# Side-chain swaps in a minibinder against SirA

The target is SirA, the sporulation inhibitor of replication protein, from Fictibacillus.

Target sequence: MREYYIYQLHEGIAEDYFGKEQKLYQLFLDEYRSQASRKTLLRRQIQYITKELHAHDIVTFLNAKLLSYEGFVPHDHSLLLECCNSSARLIISNHYLLLQSEGSFEAESILFELLRKYGSGFLAMDLLEGNYGWLNPLKPRRSLTL

Starting binder sequence: MRETIDEALTEEEVLEKSEERALDKDFREKMKTNKVGDLYVALVQFRDAEDPSDSLLVVIIGDPEEKTVSLIIYRESKKELLKQFRYIVPDV

Here is the predicted structure of the unmutated complex.
């Protein structure tokens, strides 16, 4: 099972830290590992640089895109997406998303794609494995038509 | 839909090959039979030229409403998302 913590950074913070993602990752990892007053201080810093998430808005957006797909099961603050050999659960908290992925990569990739369409500044982090990246790539779009 | 290409490629070659697959009419028609909601989804697997015991996986997502194709590239051994690209494809 893969676990991603996904935060939506304020637009100015995301711009300021593009190319400096390791500093952001270290902040989130430090909070995860910290205890007592240090954890509270780091959590306050994280909440200052991240946007509050609205579960109803996110679930409504995803439901419109996934429509009546049998493998999509939304709830008030979570959803499950199952497709062939791949499953992902998205849990929506006030300041982060938790994405839990099993099997192949299709379900998590679909959710990443839809989140990048929903909003900007999402940073996804596998805190235990140290993998992180923006869901909104800053590379320009290009056409595949000739 | 899943496809395995038994060829050891670098990350750049994997990207180029995946772009070619996204332009291939037959491949895109096959993708249309594998829908998740309004999206078309495929996964293509390659061997890594730098470590042929490892795989590079590309999830290809077509969105006919936005007329886009996204490529999401993973390293299988570490379950690691490496890169993602988004293209405008008018006839998806």
């Amino acid at each position: 099972m893969r676990e991603y913590y996904i935060y939506q950074l304020h637009e100015g913070i995301a711009e300021d830290y593009f190319g400096k993602e390791q500093k952001l990752y270290q902040l989130f990892l430090d909070e995860y590992r910290s205890q007592a007053s240090r954890k509270t201080l780091l959590r306050r810093q994280i909440q200052y640089i991240t946007k509050e998430l609205h579960a109803h808005d996110i679930v409504t957006f995803l439901n419109a895109k996934l429509l009546s797909y049998e493998g999509f099961v939304p709830h008030d603050h979570s959803l499950l997406l199952e497709c062939c050999n791949s499953s992902a659960r998205l849990i929506i908290s006030n300041h982060y998303l938790l994405l839990q992925s099993e099997g192949s990569f299709e379900a998590e990739s679909i959710l990443f794609e839809l989140l990048r369409k929903y909003g900007s500044g999402f940073l996804a982090m596998d805190l235990l494995e140290g993998n992180y990246g923006w869901l909104n790539p800053l590379k320009p779009r290009r056409s595949l038509t000739l | 839909m899943r496809e395995t290409i038994d060829e050891a490629l670098t990350e750049e070659e994997v990207l180029e090959k995946s772009e070619e697959r996204a332009l291939d009419k037959d491949f895109r028609e096959k993708m249309k039979t594998n829908k998740v909601g309004d999206l078309y989804v495929a996964l293509v697997q390659f061997r890594d030229a730098e470590d042929p015991s490892d795989s590079l996986l590309v999830v290809i997502i077509g969105d006919p409403e936005e007329k886009t194709v996204s490529l999401i590239i993973y390293r299988e051994s570490k379950k690691e998302l490496l890169k993602q690209f988004r293209y405008i494809v008018p006839d998806v």

Every structure and outcome described here is a computer prediction, and none was measured at the bench.

## L23I and D63M

The design carrying L23I and D63M ranked about level with the starting binder. In the binder's first helix, isoleucine kept leucine's contact with target L144 and also reached L146. On the fourth strand, methionine gave up aspartate's salt bridge to target K117 and lay against E113 and K117 instead. Elsewhere, binder E65 lost its salt bridge to target K65, and binder Y74 its hydrogen bond to E108. New nonpolar contact may have offset the polar losses. The starting binder remained the working design.

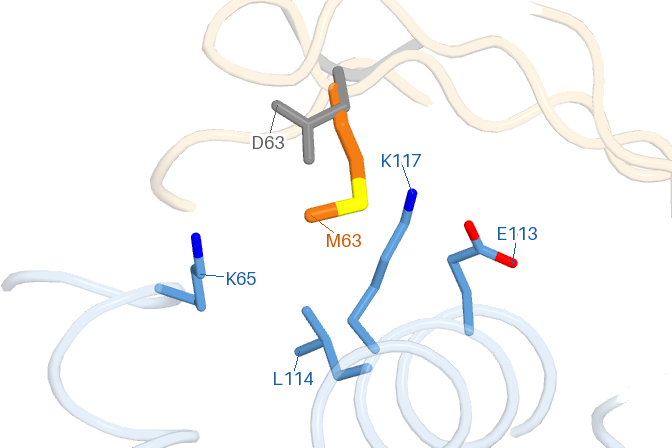
D63M near target K65, E113, L114 and K117, with the old side chain in gray, the new one in orange and target residues in blue. Here and below, any dashes link polar atoms that lie close in one sampled model; the text counts only contacts that most of the models share.

## V41G

Swapping V41 for glycine made the modelled interaction weaker. From the binder's third strand, valine had rested against E106 and I110 on a target helix, whereas glycine made no lasting contact. A new salt bridge between binder E65 and target K117 did not make up the difference. Valine probably helped both by covering nonpolar surface and by favoring a strand conformation, so it stayed.

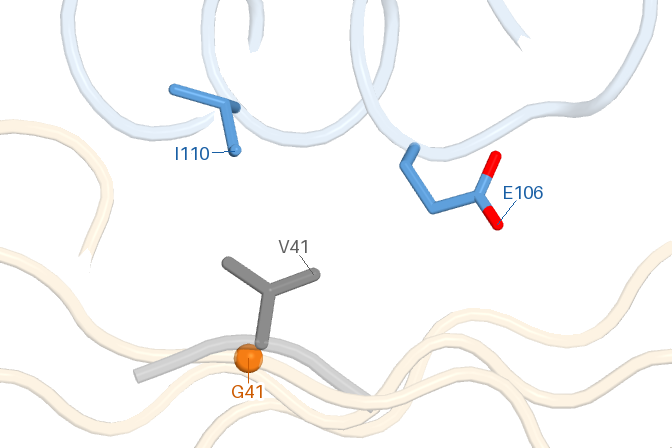
V41G beside target E106 and I110.

## I61T

I61T was predicted to be harmless. Isoleucine, on the fourth strand, had fitted against target S109, I110 and E113, while the smaller threonine only grazed E113. Meanwhile binder I72 gained contact with target F112, and binder R86 was no longer close to the like charge of target R141. These adjustments may have compensated, and threonine retains the branched shape that suits a strand. With no clear gain, the working design kept I61.

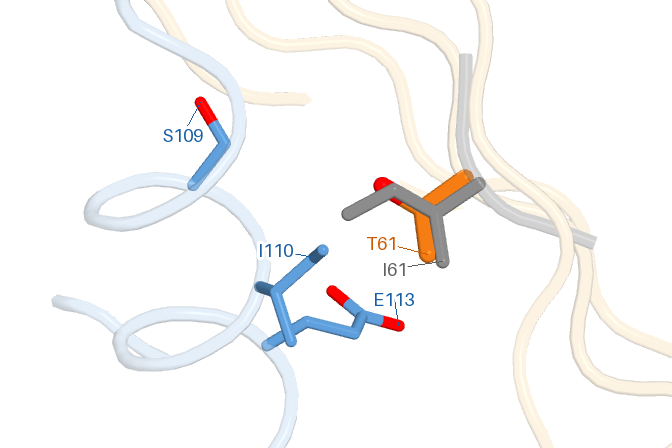
I61T with target S109, I110 and E113.

## L57Y and Y74F

With L57Y and Y74F together, the design ranked higher. Tyrosine at 57, on the fourth strand, met target F105 as leucine had. On the fifth strand, losing the hydroxyl at 74 removed hydrogen bonds to target E108 and S109, and the phenylalanine ring sat against F105 and F112.

The binder also shifted on the target. Its L39 gained contact with target I110, L43 with F105, and L82 with Y132, while its E19 stopped leaning on L144 and K79 left R2 and F105. A better fit among aromatic and other nonpolar groups is a plausible explanation, although neither swap could be credited separately. This became the working design.

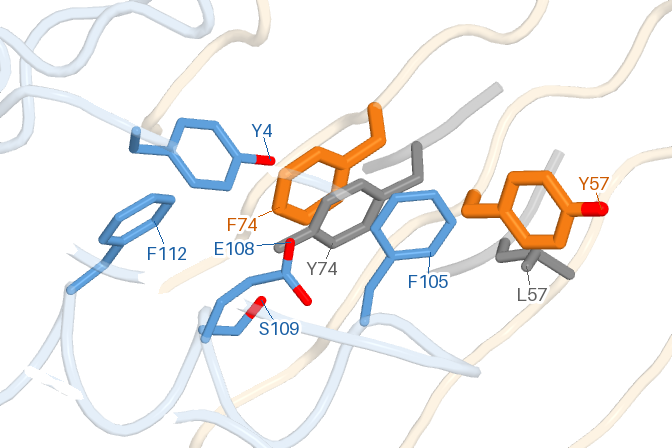
Y74F and L57Y with target Y4, F105, E108, S109 and F112.

## L81K and L82N

The loop swaps L81K and L82N left the ranking essentially unchanged. Binder L81 had only brushed target E129 and G130, and lysine found no stable partner. Binder L82 had nestled among target Q22, Y25, G130 and Y132, whereas asparagine made only glancing contact with E129 and G130. That leucine contact looked substantial, yet the pair of polar replacements was tolerated. Neither was carried forward.

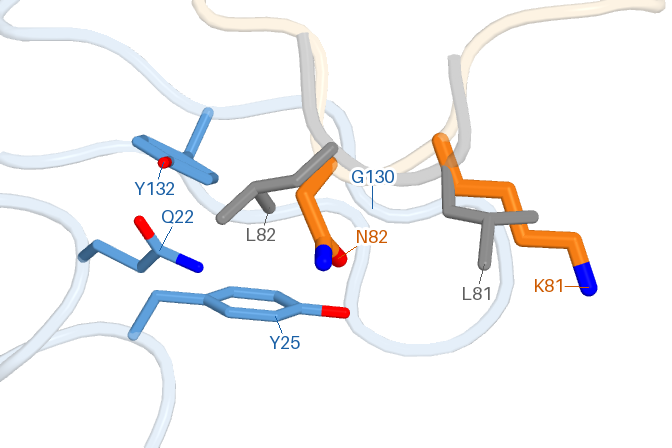
L82N and L81K, shown with target Q22, Y25, G130 and Y132.

## D38A and F74Y

Combining D38A with F74Y produced a design that ranked alongside the working design. In a binder loop, aspartate 38 had scarcely reached target K65, while alanine formed a backbone-to-backbone hydrogen bond with it. The restored tyrosine at 74 touched target F105 and E108 and hydrogen-bonded to S109, but no longer met F112.

The binder shifted, bringing its V59 against target E106 and undoing the contacts of L39 with I110, L43 with F105, and L82 with Y132. Either ring therefore seemed workable at 74, though D38A could have masked a cost of tyrosine. The working design retained D38 and F74.

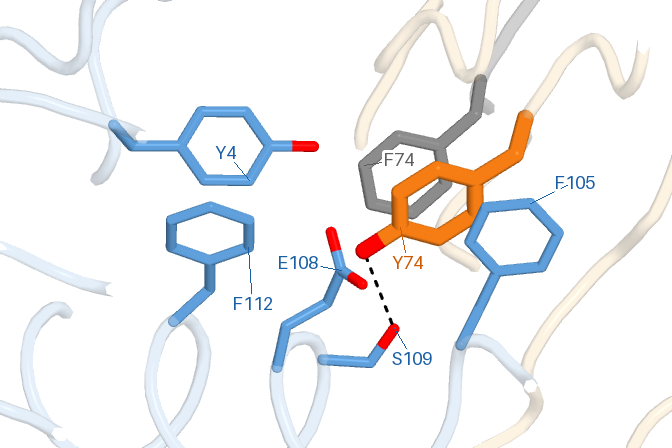
F74Y among target Y4, F105, E108, S109 and F112.

## I61E

I61E ranked far lower. Isoleucine had covered target S109, I110 and E113, but with glutamate the binder could not be placed reliably, leaving no new contacts to interpret. The likely problem was a negative charge forced against nonpolar I110 and acidic E113. Since neutral threonine had been tolerated, charge was a better explanation than polarity alone. The swap was discarded.

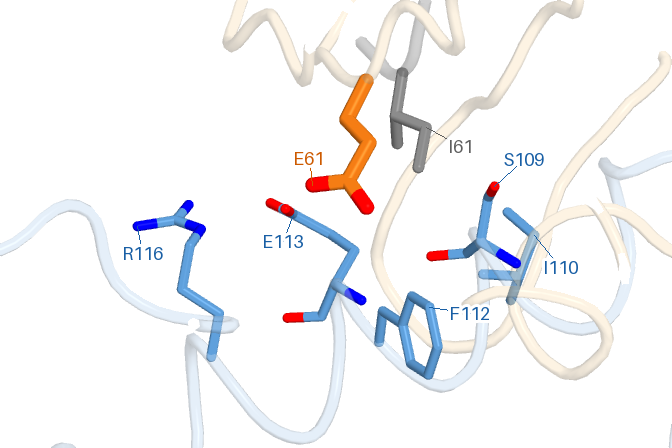
I61E, laid onto the earlier design's pose, with target S109, I110, F112, E113 and R116.

## L82N

On its own, L82N made no appreciable difference to the modelled interaction. Leucine's close fit against target Q22, Y25, G130 and Y132 gave way to faint contact with Y25, G130 and Y132, and binder V69 picked up target L144. As in the earlier paired swap, this loop position did not seem to require a hydrophobic side chain. The working design was unchanged.

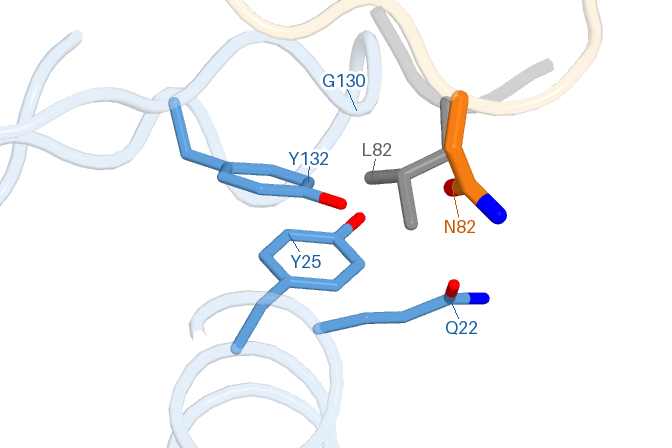
L82N near target Q22, Y25, G130 and Y132.

## F74Q

Replacing F74 with glutamine was predicted to be very harmful. Glutamine still touched target F105 and made a hydrogen bond to E108, but the contact with F112 disappeared. The binder shifted, its L39 leaving target I110 and L114 and its L82 leaving Y132, although its E66 gained a salt bridge to K65.

Tyrosine at 74 had also lacked the F112 contact without such a penalty. The more likely requirement was thus a broad aromatic ring beside F105, which a flexible amide could not supply. F74 stayed.

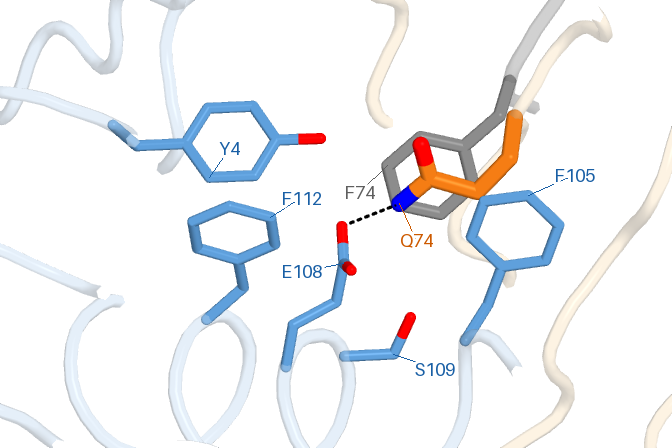
F74Q with target Y4, F105, E108, S109 and F112.

## D63E and T68I

The design with D63E and T68I ranked worse. Glutamate at 63 preserved the salt bridge to target K117, but the longer side chain brought its charge close to E113. On the fifth strand, threonine 68 had lightly touched K117, and isoleucine held no regular contact. Binder E66 lost its salt bridge to K117 and L39 its contact with I110, while E19 regained L144. Repulsion from E113 may have contributed, but the effects of the swaps were not separated. Both were dropped.

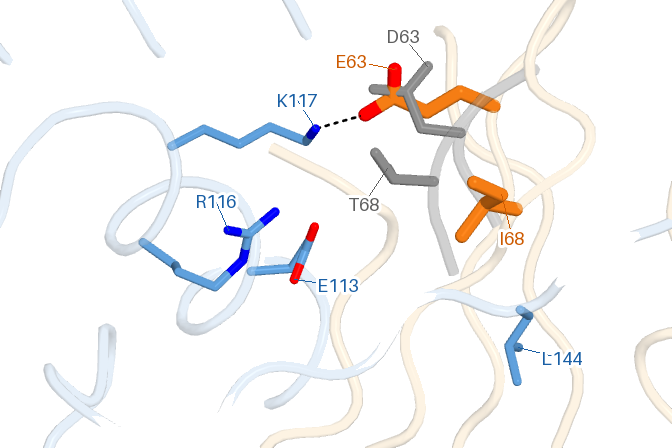
D63E and T68I with target E113, R116, K117 and L144.

## I61L and Y87M

The modelled interaction became much weaker with I61L and Y87M. Leucine at 61 kept target I110 and E113 but lost S109. In the working design, Y87 on the sixth strand had lain against target F112, R116 and L135 and hydrogen-bonded to E113, including its backbone. Methionine made none of these contacts and met R142 instead.

As the binder shifted, its L39 lost target I110 and F74 lost F112, while D38 gained a backbone hydrogen bond with K65 and V89 touched L144. Losing tyrosine's ring and hydroxyl could account for the decline, but so could the altered branching at 61. Neither swap was kept.

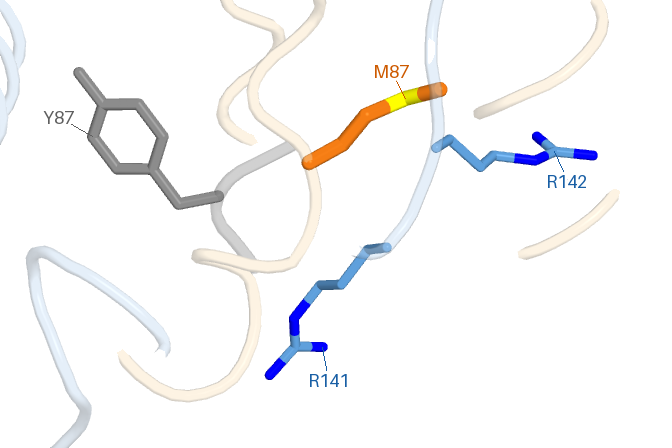
Y87M with target R141 and R142, the old binder laid onto the new pose.

## P90L

P90L was predicted to be helpful. Proline, on the sixth strand near the binder's end, had made no persistent contact, whereas leucine settled against R142 and L144 in the target's C-terminal loop. Its neighbors joined in: binder V89 met target R141, and binder D91 formed a salt bridge with R141 and a backbone hydrogen bond with R142.

Proline restricts the backbone and lacks an amide hydrogen. Replacing it probably let this segment align with the target chain while also adding nonpolar surface. This became the working design.

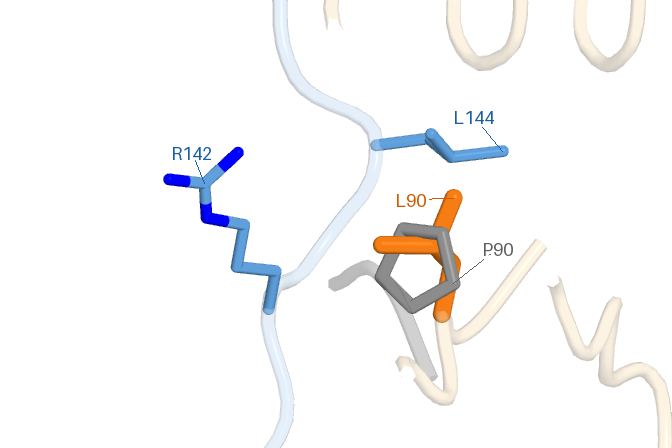
P90L beside target R142 and L144.

## S70Y and D91I

Together, S70Y and D91I ranked much lower. Serine 70, on the fifth strand, had hydrogen-bonded to target E113. Binder D91 had made a salt bridge with target R141 and backbone hydrogen bonds with R142 and L144. No dependable binding arrangement emerged for the new design. Tyrosine may have been too bulky for serine's place, and isoleucine could not pair with a positive charge, but either or both could have been responsible. S70 and D91 were retained.

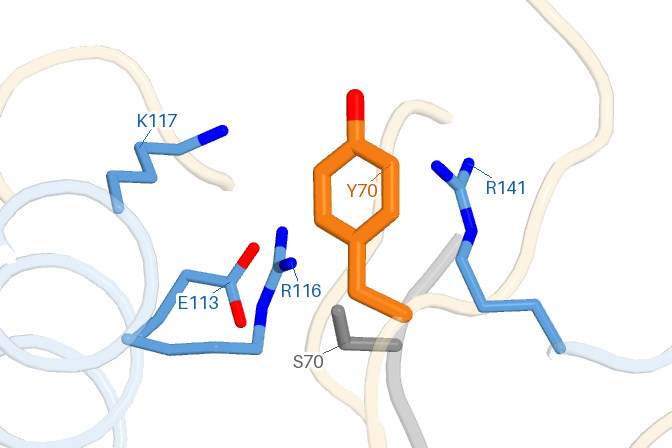
S70Y, laid onto the earlier design's pose, with target E113, R116, K117 and R141.

## L39F

The L39F design ranked neither better nor worse. Leucine on the third strand already contacted target I110 and L114, and phenylalanine extended that reach to E113 and K117. The site apparently had room for a ring, but covering these charged neighbors brought no predicted benefit. Leucine stayed in the working design.

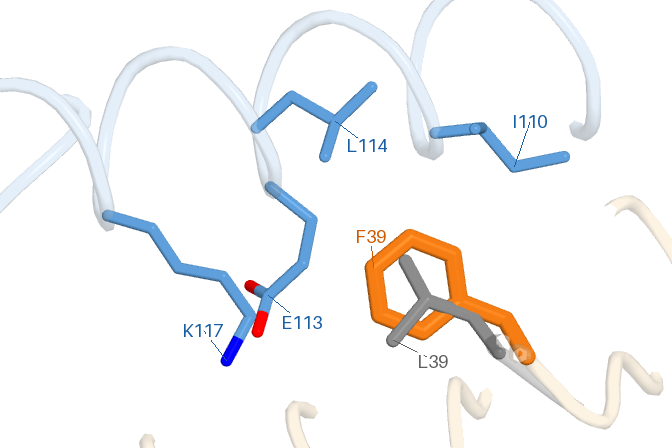
L39F with target I110, E113, L114 and K117.

## L81A

L81A ranked far worse, and the binder adopted a different pose. Leucine in this loop had only skimmed target E129 and G130, and alanine had no consistent contact. These contacts did not explain so large a decline, especially as lysine had been tolerated here alongside L82N. A longer side chain might support the loop's shape, but that remained a guess. L81 was kept.

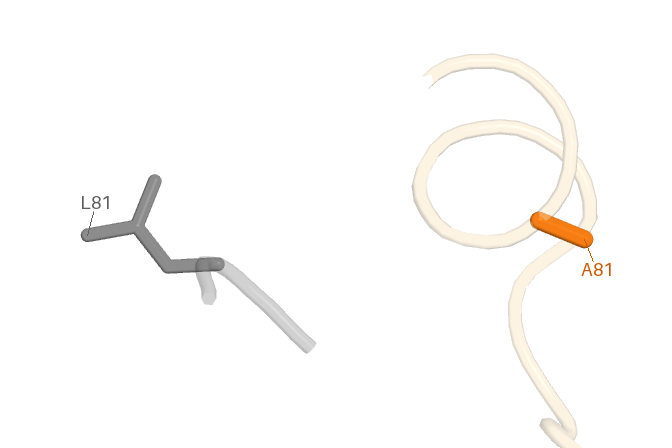
L81A, with the old binder laid onto the new pose and no target residue near enough to draw.

## Y57F

Y57F proved neutral in the prediction. Both rings rested against target F105, suggesting that the hydroxyl at binder position 57 contributed little. The working design kept its tyrosine.

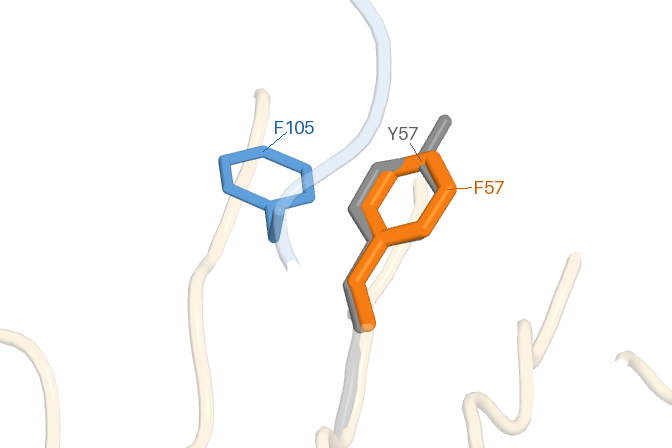
Y57F next to target F105.

## The final design and what SirA favors

The best design carried L57Y, Y74F and P90L. It ranked far higher than the starting binder, and its interface was predicted with confidence.

Final binder sequence: MRETIDEALTEEEVLEKSEERALDKDFREKMKTNKVGDLYVALVQFRDAEDPSDSLYVVIIGDPEEKTVSLIIFRESKKELLKQFRYIVLDV

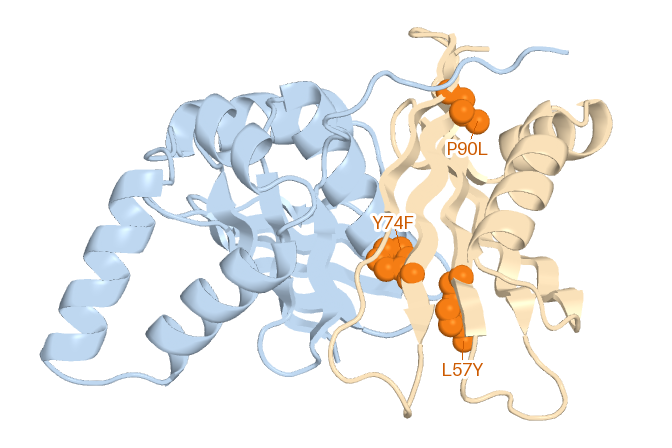
The final complex, with the target in pale blue, the binder in pale orange and side chains that differ from the start as orange spheres.

The predictions favor a largely nonpolar sheet laid over the target helix from F105 to K117. Beside target F105, binder position 74 wants an aromatic ring, and either tyrosine or phenylalanine serves at 57. Near target I110 and L114, they favor valine over glycine at 41, leucine or phenylalanine at 39, and an uncharged, beta-branched residue at 61.

Toward the target's C-terminus, they favor leucine over proline at binder position 90, with D91 paired to target R141. Binder S70 and Y87, which hydrogen-bond to target E113, are worth preserving along with D91, although each was changed only together with another swap. Position 82 is comparatively permissive.

The predictions argue against bringing negative charge close to target E113, trading the ring at binder position 74 for a polar amide, and trimming binder L81 to alanine, however little it appears to touch the target.